# Shaping a minibinder for a HEAT repeat protein

The target is a HEAT repeat domain-containing protein from Actinomycetes, possibly a single domain of it.

Target sequence: MTPRKIRGPAERMRGYARVREARCPQTTADRLRELAGDEIVPVRLYTAHNFTAPPDVLLRLASDEEIHVRWAVLLNPAADEATLRSLAEWERATKADRPGWPPAFVRGLAVHHPGAPAALHAELLAERVCGCPRKCDTREVWQRRLARVRAAGWR

Starting minibinder: SIVEDLIEKLKEIVKNSKDAKTAMDKFMKIIAAAYKNGKANNKEVLELLDKLEEKVDDLYEKEFE

Computed backbone of the complex, before any changes:
């Protein structure tokens, strides 16, 4: 991939404006679809973090070339079963995106994701992807994260 | 705790990093190592990722200033 040409201050400020737009809970679904294809990583990253992003946007970003964008999709409570399964398949297929990265990191965090239905939860547990012993409290952490998202306007 | 220790490392990485991507890459490697070695469980990893998300806003604002 060819490195992006460095742009002047005005272009950087326009990039920042798009980042703020991607973060905004009031940004329309159609605008988020446009921002999901943006050339710069921060715009796509914050689109993936946007709790109001529609399912098709999150599914698209689950296959993003940048691992941090894919992790942002995983951390988004709005990610549905199809998106979580896409992330899990990507992780299995790539064997590891980075040297030293655990092959089941995404699946291990997905196991207690609020978008994971009982069948997906059972599948992930059977893969032994959760490193927690019997008293795993990641469900509580996800519950707290979901509460913050709802307080910020997500339903 | 491991979470408190790694949050202090995150603060140091944020202070010393030129840009947000470099800081994220470094901290994610630290989280992954702690997870792989059994030093951090999924709850602790989620807490660290949540903290990283908070700092990413700060890093990108700094980068665009």
């Amino acid at each position: 991939m060819t490195p992006r040409k460095i742009r002047g201050p005005a272009e950087r400020m326009r990039g920042y404006a798009r980042v703020r737009e991607a973060r905004c809970p009031q940004t329309t679904a159609d605008r988020l679809r446009e921002l999901a294809g943006d050339e710069i990583v921060p715009v796509r990253l914050y689109t993936a973090h946007n709790f109001t992003a529609p399912p098709d946007v999150l599914l698209r970003l689950a296959s993003d070339e940048e691992i941090h964008v894919r992790w942002a999709v995983l951390l988004n409570p709005a990610a549905d079963e199809a998106t979580l399964r896409s992330l899990a398949e990507w992780e299995r297929a790539t064997k590891a995106d980075r040297p030293g990265w655990p092959p089941a990191f995404v699946r291990g965090l997905a196991v207690h994701h609020p978008g994971a239905p009982a069948a997906l939860h059972a599948e992930l547990l059977a893969e032994r992807v959760c490193g927690c012993p019997r008293k795993c409290d990641t469900r509580e952490v996800w519950q707290r994260r979901l509460a913050r998202v709802r307080a910020a306007g997500w339903r | 705790s491991i979470v408190e220790d790694l949050i202090e490392k995150l603060k140091e990485i944020v202070k010393n990093s030129k840009d947000a991507k470099t800081a994220m890459d470094k901290f994610m490697k630290i989280i992954a190592a702690a997870y792989k070695n059994g030093k951090a469980n999924n709850k602790e990893v989620l807490e660290l990722l949540d903290k990283l998300e908070e700092k990413v806003d700060d890093l990108y604002e700094k980068e665009f200033e």

All structures and outcomes here are predicted by a model, and none is measured in an experiment.

## 1. K29R/L46A

The binder's Lys29, in helix 2, grazes the target's Trp101, while Leu46, in helix 3, rests against the target's Leu109, Thr138, Val141 and Trp142. What happens if the lysine becomes arginine and the leucine shrinks to alanine?

The variant underperforms the starting design in silico and cannot be placed reliably on the target. Alanine probably leaves a hydrophobic hollow unfilled, though Arg29 may contribute. The start remains the working design.

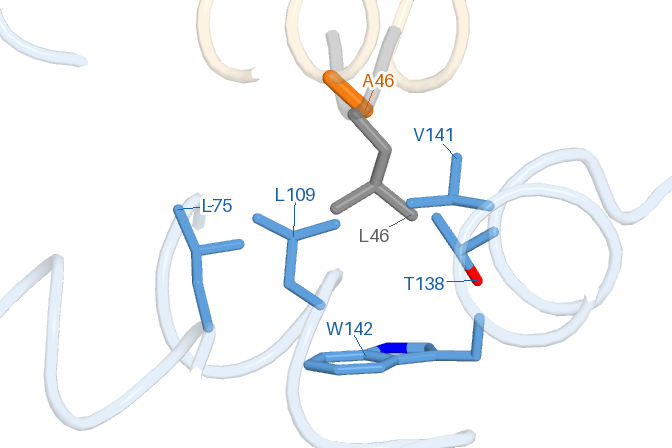
L46A near the target's Leu109, Val141 and Trp142, with the old side chain gray, the new one orange and target residues blue. Here and below, any dashes link polar atoms that lie close in one sampled model; the discussion ignores those that don't recur across predictions.

## 2. K21R/D25W

In helix 2, the binder's Lys21 brushes the target's His68, and Asp25 hydrogen-bonds to that histidine and forms a salt bridge with the target's Arg98. How do arginine and tryptophan compare?

They perform about equally in silico, so neither is kept. Arg21 pairs with the target's Glu66, and Trp25 lies against its Ile67 and His68. These gains may simply offset the aspartate's lost polar bonds.

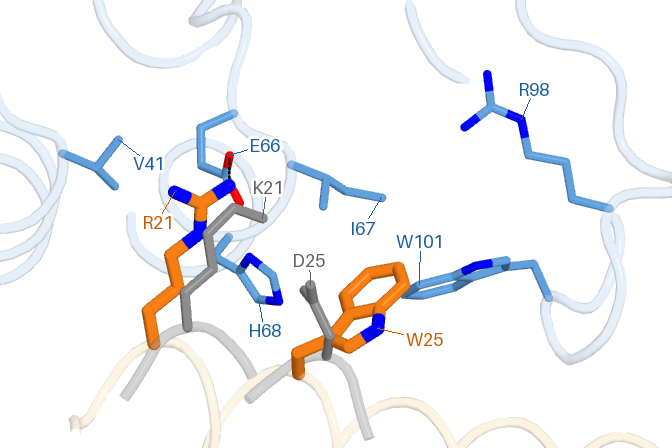
D25W and K21R with the target's Glu66, Ile67, His68 and Arg98.

## 3. N41I/F64M

The binder's loop residue Asn41 sits just within reach of the target's Cys132, and Phe64, at the end of helix 3, leans on the target's Tyr16. Can isoleucine and methionine take their places?

This pair underperforms in silico and is set aside. No dependable arrangement of the complex emerges, so contacts cannot explain the result.

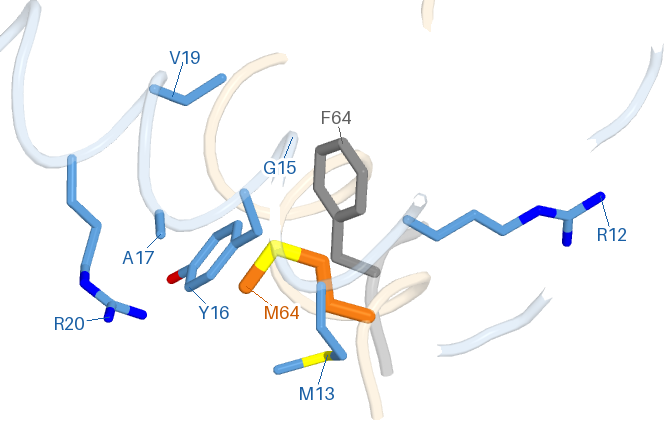
F64M, laid onto the earlier design's pose, near the target's Arg12, Tyr16 and Val19.

## 4. N42A/Y60I

Early in helix 3, the binder's Asn42 hydrogen-bonds to the backbone of the target's Gly108 and touches its Leu109. Further along, binder Tyr60 covers the target's Pro42 and Tyr46. What do smaller, nonpolar side chains do here?

The variant outperforms the working design in silico by a wide margin and takes over. Ala42 meets the target's His112, and Ile60 keeps the tyrosine's partners. The binder's Phe64 now reaches the target's Ile40 and Pro42, and its Tyr35 bonds to the target's Gly131 backbone. Less bulk may let the helix settle better, though the two replacements cannot be judged separately.

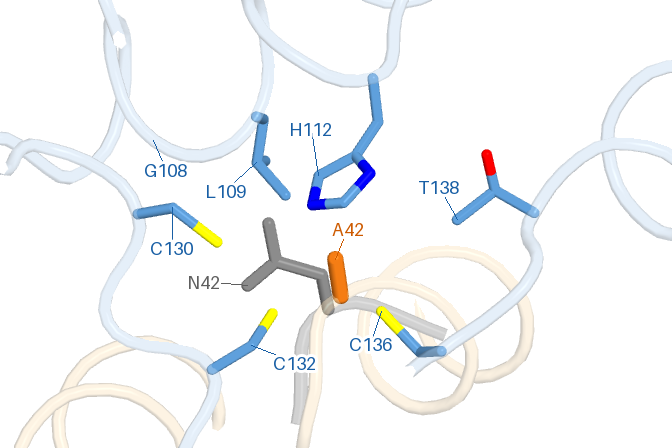
N42A among the target's Gly108, Leu109 and His112.

## 5. A42S/F64T

The binder's Ala42 touches the target's His112, and Phe64 now nestles among the target's Arg12, Gly15, Tyr16, Val19, Ile40 and Pro42. Is there a place for a hydroxyl group at each site?

In silico the variant underperforms badly, and it is dropped. The binder moves, Ser42 only skims the target's Thr138 and Val141, and Thr64 retains just Tyr16. A small polar side chain is probably a poor filling for the largely hydrophobic pocket, and serine may add to the loss.

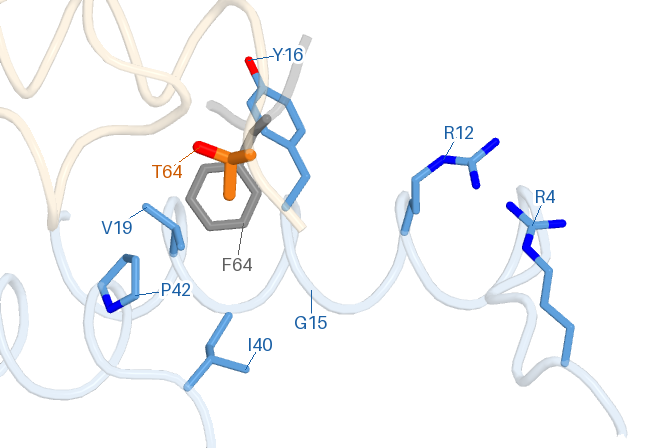
F64T with the target's Tyr16, Val19, Ile40 and Pro42.

## 6. N41S/A42N

Binder Asn41 now rests on the target's Cys132, while binder Ala42 contacts the target's His112. What follows if the first becomes serine and the second returns to asparagine?

The result underperforms heavily in silico, and the working design stands. Ser41 finds no lasting partner, Asn42 turns to the target's Leu109, and the binder's Tyr35 loses its bond to the target's Gly131. This fits a preference for alanine at 42, although position 41 could also be responsible.

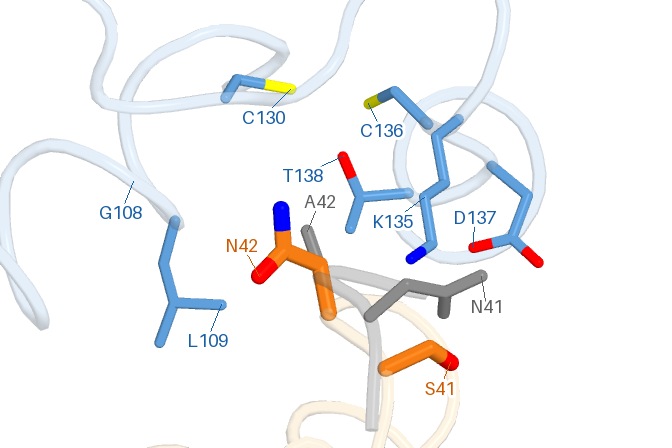
A42N and N41S near the target's Gly108, Leu109 and Cys136.

## 7. E61N/E65I

The binder's Glu61, in helix 3, lies against the target's Tyr16 and hydrogen-bonds to it, while the terminal Glu65 grazes the target's Arg12. Do these acids matter?

Without them the design underperforms sharply in silico, so both stay. Neither new residue holds a contact, and the binder shifts, separating its Met28 from the target's Trp101 and Phe105. Asparagine may be too short to reach the tyrosine, and both replacements remove negative charge near an arginine-rich surface.

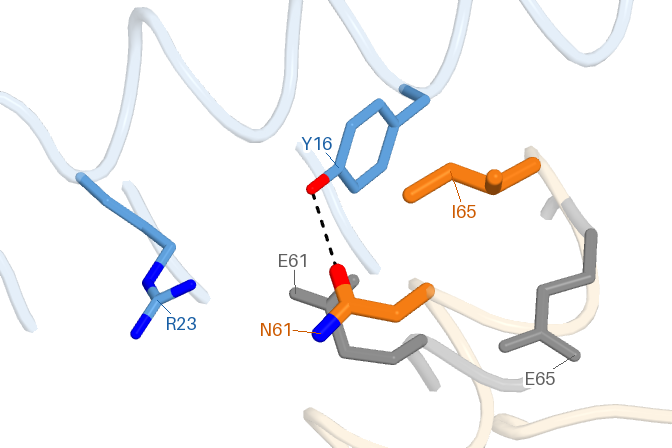
E61N and E65I with the target's Tyr16 and Arg23.

## 8. L49M/E53D

Midway along helix 3, the binder's Leu49 touches the target's Leu75. Binder Glu53 lies against the target's His49 and forms salt bridges with its Arg145 and Arg148. What comes of a longer hydrophobic residue and a shorter acid?

The combination outperforms in silico and becomes the working design. Met49 keeps the contact with Leu75, whereas Asp53 gives up the salt bridges and hardly reaches His49. Flexible methionine may fit this surface better, but the contacts do not clearly explain the gain.

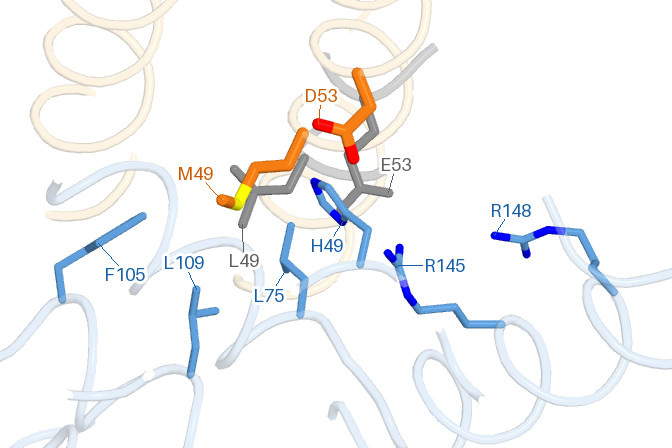
E53D and L49M with the target's His49, Leu75, Arg145 and Arg148.

## 9. M28F/D53E

In helix 2, the binder's Met28 lies against the target's Trp71 and Phe105, while Asp53 in helix 3 skims the target's His49. How does an aromatic ring at 28 fare alongside a restored glutamate?

It underperforms by a large margin in silico, and the pair is discarded. Glu53 regains its salt bridges and hydrogen-bonds to His49, but Phe28 trades Phe105 for the target's His68, and the binder is displaced. The rigid ring is the likelier culprit, since it cannot bend between aromatic side chains as methionine can.

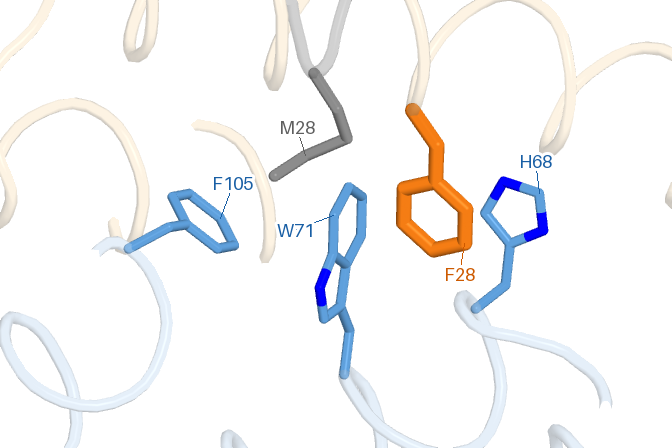
M28F beside the target's His68, Trp71 and Phe105.

## 10. D50M/D53E

The binder's Asp50, in helix 3, forms salt bridges with the target's Arg145 and Arg148, and Asp53 still only brushes the target's His49. What if methionine replaces the first acid and glutamate the second?

This variant outperforms in silico and is carried forward. Met50 settles against the target's Leu75, Val141, Trp142 and Arg145, while Glu53 bonds to His49 and pairs with Arg145. The two plausibly divide the work, one covering hydrophobic surface and the other meeting the charge. Glu53's presence here also strengthens the suspicion against Phe28 in the previous variant.

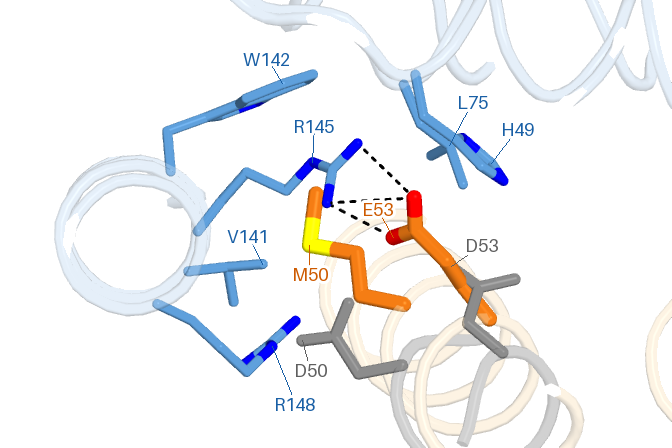
D50M and D53E with the target's His49, Leu75, Trp142 and Arg145.

## 11. M49L/M50E

Binder Met49 now spans the target's Trp71, Leu75, Phe105 and Leu109, and binder Met50 covers its Leu75, Val141, Trp142 and Arg145. Would leucine and glutamate serve as well?

They underperform in silico, so the methionines remain. Leu49 reaches only Leu75, and Glu50 exchanges hydrophobic contacts for salt bridges with the target's Arg144 and Arg145. Covering the nonpolar surface appears to be worth more here than pairing additional charges.

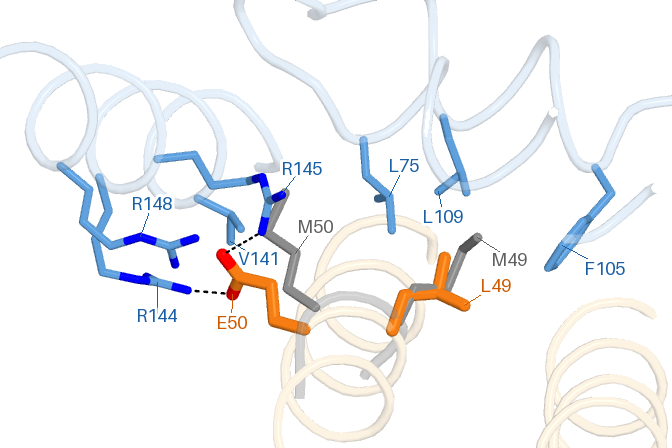
M50E and M49L with the target's Leu75, Phe105, Arg144 and Arg145.

## 12. A32I/Y35L

In helix 2, the binder's Ala32 touches the target's Trp101 and Pro102. Binder Tyr35 rests on the target's Pro102 and Phe105 and hydrogen-bonds to its Val129 backbone. What do two branched hydrophobic residues change?

In silico the designs are roughly level, and the working design is retained. Ile32 extends to the target's Trp71 and Phe105, while Leu35 keeps the packing but cannot make the hydrogen bond. Neighboring binder residues lose contacts too, so the changes may cancel.

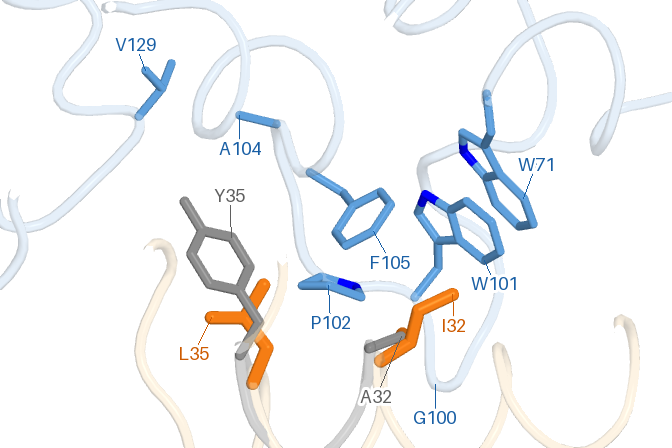
A32I and Y35L near the target's Trp101, Pro102, Phe105 and Val129.

## 13. D25H/M28L

Binder Asp25 hydrogen-bonds to the target's His68, and binder Met28 lies among the target's Trp71, Trp101 and Phe105. Can histidine and leucine fill these roles?

The variant underperforms markedly in silico and is not kept. His25 touches His68 without the hydrogen bond, and Leu28 contacts His68 and Trp71 but misses Trp101 and Phe105. Since an earlier variant tolerates losing Asp25, suspicion falls on position 28, where leucine, like phenylalanine, seems unable to match methionine's reach.

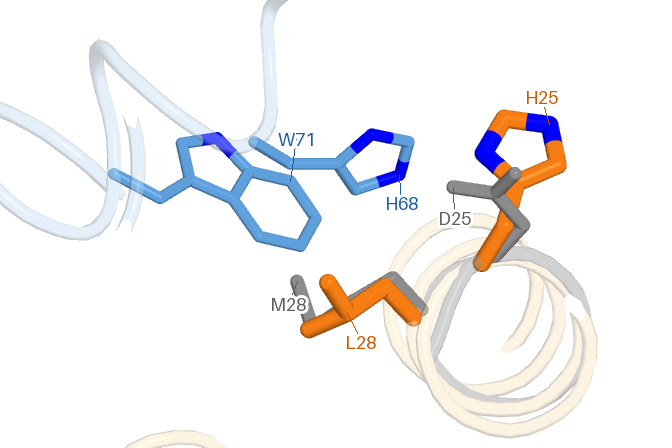
M28L and D25H, with the old binder laid onto the new pose, beside the target's His68 and Trp71.

## 14. D57Q/F64V

In helix 3, the binder's Asp57 forms a salt bridge with the target's Arg23 and a hydrogen bond with its Tyr46. Binder Phe64 fills the pocket around the target's Tyr16 and Val19. What is the effect of a neutral amide and a smaller hydrophobic residue?

Little changes in silico, and the working design stays. Gln57 rests against Tyr46. Val64 still touches the target's Gly15, Tyr16, Val19 and Pro42, and its backbone hydrogen-bonds to that of Tyr16. Compact, nonpolar packing may suffice here, and Asp57's salt bridge looks dispensable in this pairing.

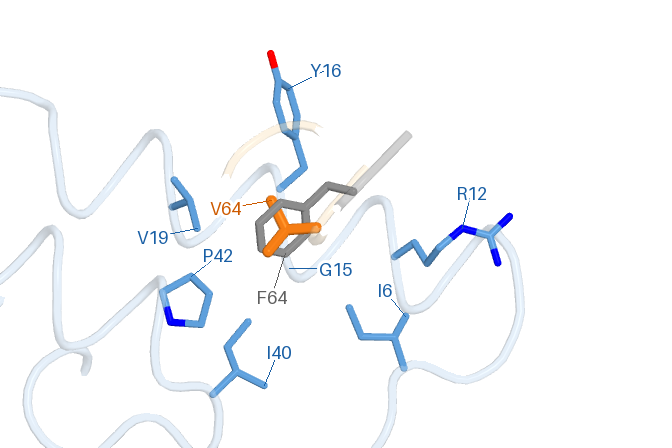
F64V among the target's Gly15, Tyr16, Val19 and Pro42.

## 15. V45G/M50Y

The binder's Val45, in helix 3, touches the target's Phe105 and Leu109, and Met50 lies against the target's Leu75, Val141, Trp142 and Arg145. What happens when one side chain disappears and the other grows?

The design underperforms severely in silico, and both replacements are dropped. Gly45 makes no stable contact, and Tyr50 keeps the methionine's partners except Trp142. Glycine probably leaves a gap and loosens the helix, though tyrosine may also fit poorly.

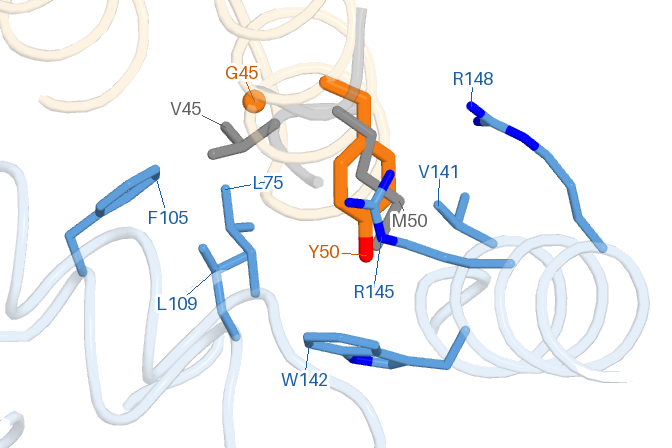
M50Y and V45G with the target's Leu75, Phe105, Leu109 and Trp142.

## 16. I60L/E63L

Late in helix 3, binder Ile60 sits on the target's Pro42 and Tyr46, while binder Glu63 lightly touches the target's Ile6, Arg12 and Pro42. Does leucine suit these positions?

The double leucine variant underperforms in silico and is left behind. Leu60 keeps Tyr46 but loses Pro42, and Leu63 has no consistent partner. Isoleucine's branching may fit this spot better, and removing an acid near Arg12 could also cost something.

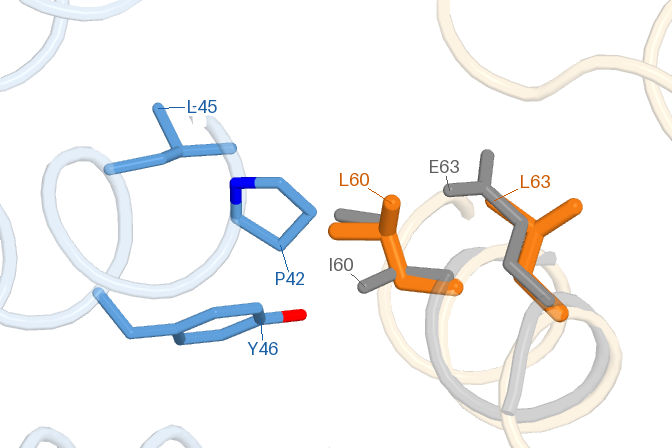
I60L and E63L near the target's Pro42, Leu45 and Tyr46.

## 17. M49F/F64N

Binder Met49 contacts the target's Trp71, Leu75, Phe105 and Leu109, and binder Phe64 occupies the pocket by the target's Tyr16. How do phenylalanine and asparagine fare in their places?

They underperform greatly in silico, leaving the working design unchanged. The complex has no trustworthy predicted arrangement, so any explanation is tentative: the ring may crowd position 49, and asparagine, like threonine, may be too polar for 64.

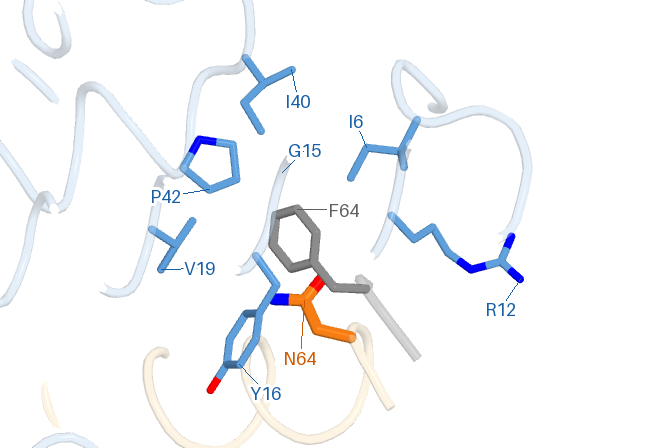
F64N, laid onto the earlier design's pose, near the target's Tyr16, Val19, Ile40 and Pro42.

## What this target wants from a binder

The best design overall comes from variant 10. It carries N42A/L49M/D50M/Y60I, with position 53 back at glutamate. It far outperforms the start in silico, and its interface is predicted with confidence.

Final minibinder: SIVEDLIEKLKEIVKNSKDAKTAMDKFMKIIAAAYKNGKANAKEVLELMMKLEEKVDDLIEKEFE

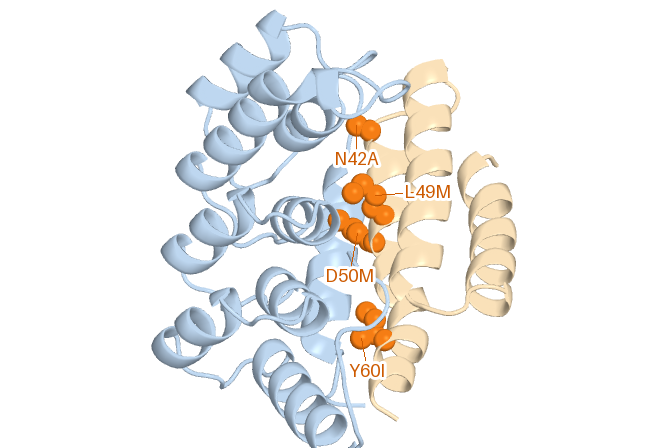
The final complex, with the target pale blue, the binder pale orange and side chains that differ from the start as orange spheres.

Because replacements come in pairs, preferences at single positions are inferences. The predictions favor a hydrophobic center, with flexible methionines at binder positions 28, 49 and 50 against the target's Trp71, Leu75, Phe105 and Trp142, supported by the binder's Val45 and Leu46. They also favor a small alanine at 42, isoleucine at 60, and phenylalanine or perhaps valine at 64. Around these, the binder's Glu53 pairs with the target's His49 and Arg145, and its Glu61 with the target's Tyr16. Binder positions 21, 25, 32, 35 and 57 appear more forgiving.

The predictions discourage polar residues at 42 and 64, leucine or phenylalanine at 28 and 49, and trimming 45 or 46. They also argue against stripping the acids from the binder's C-terminal end, or giving up hydrophobic packing at 50 for salt bridges.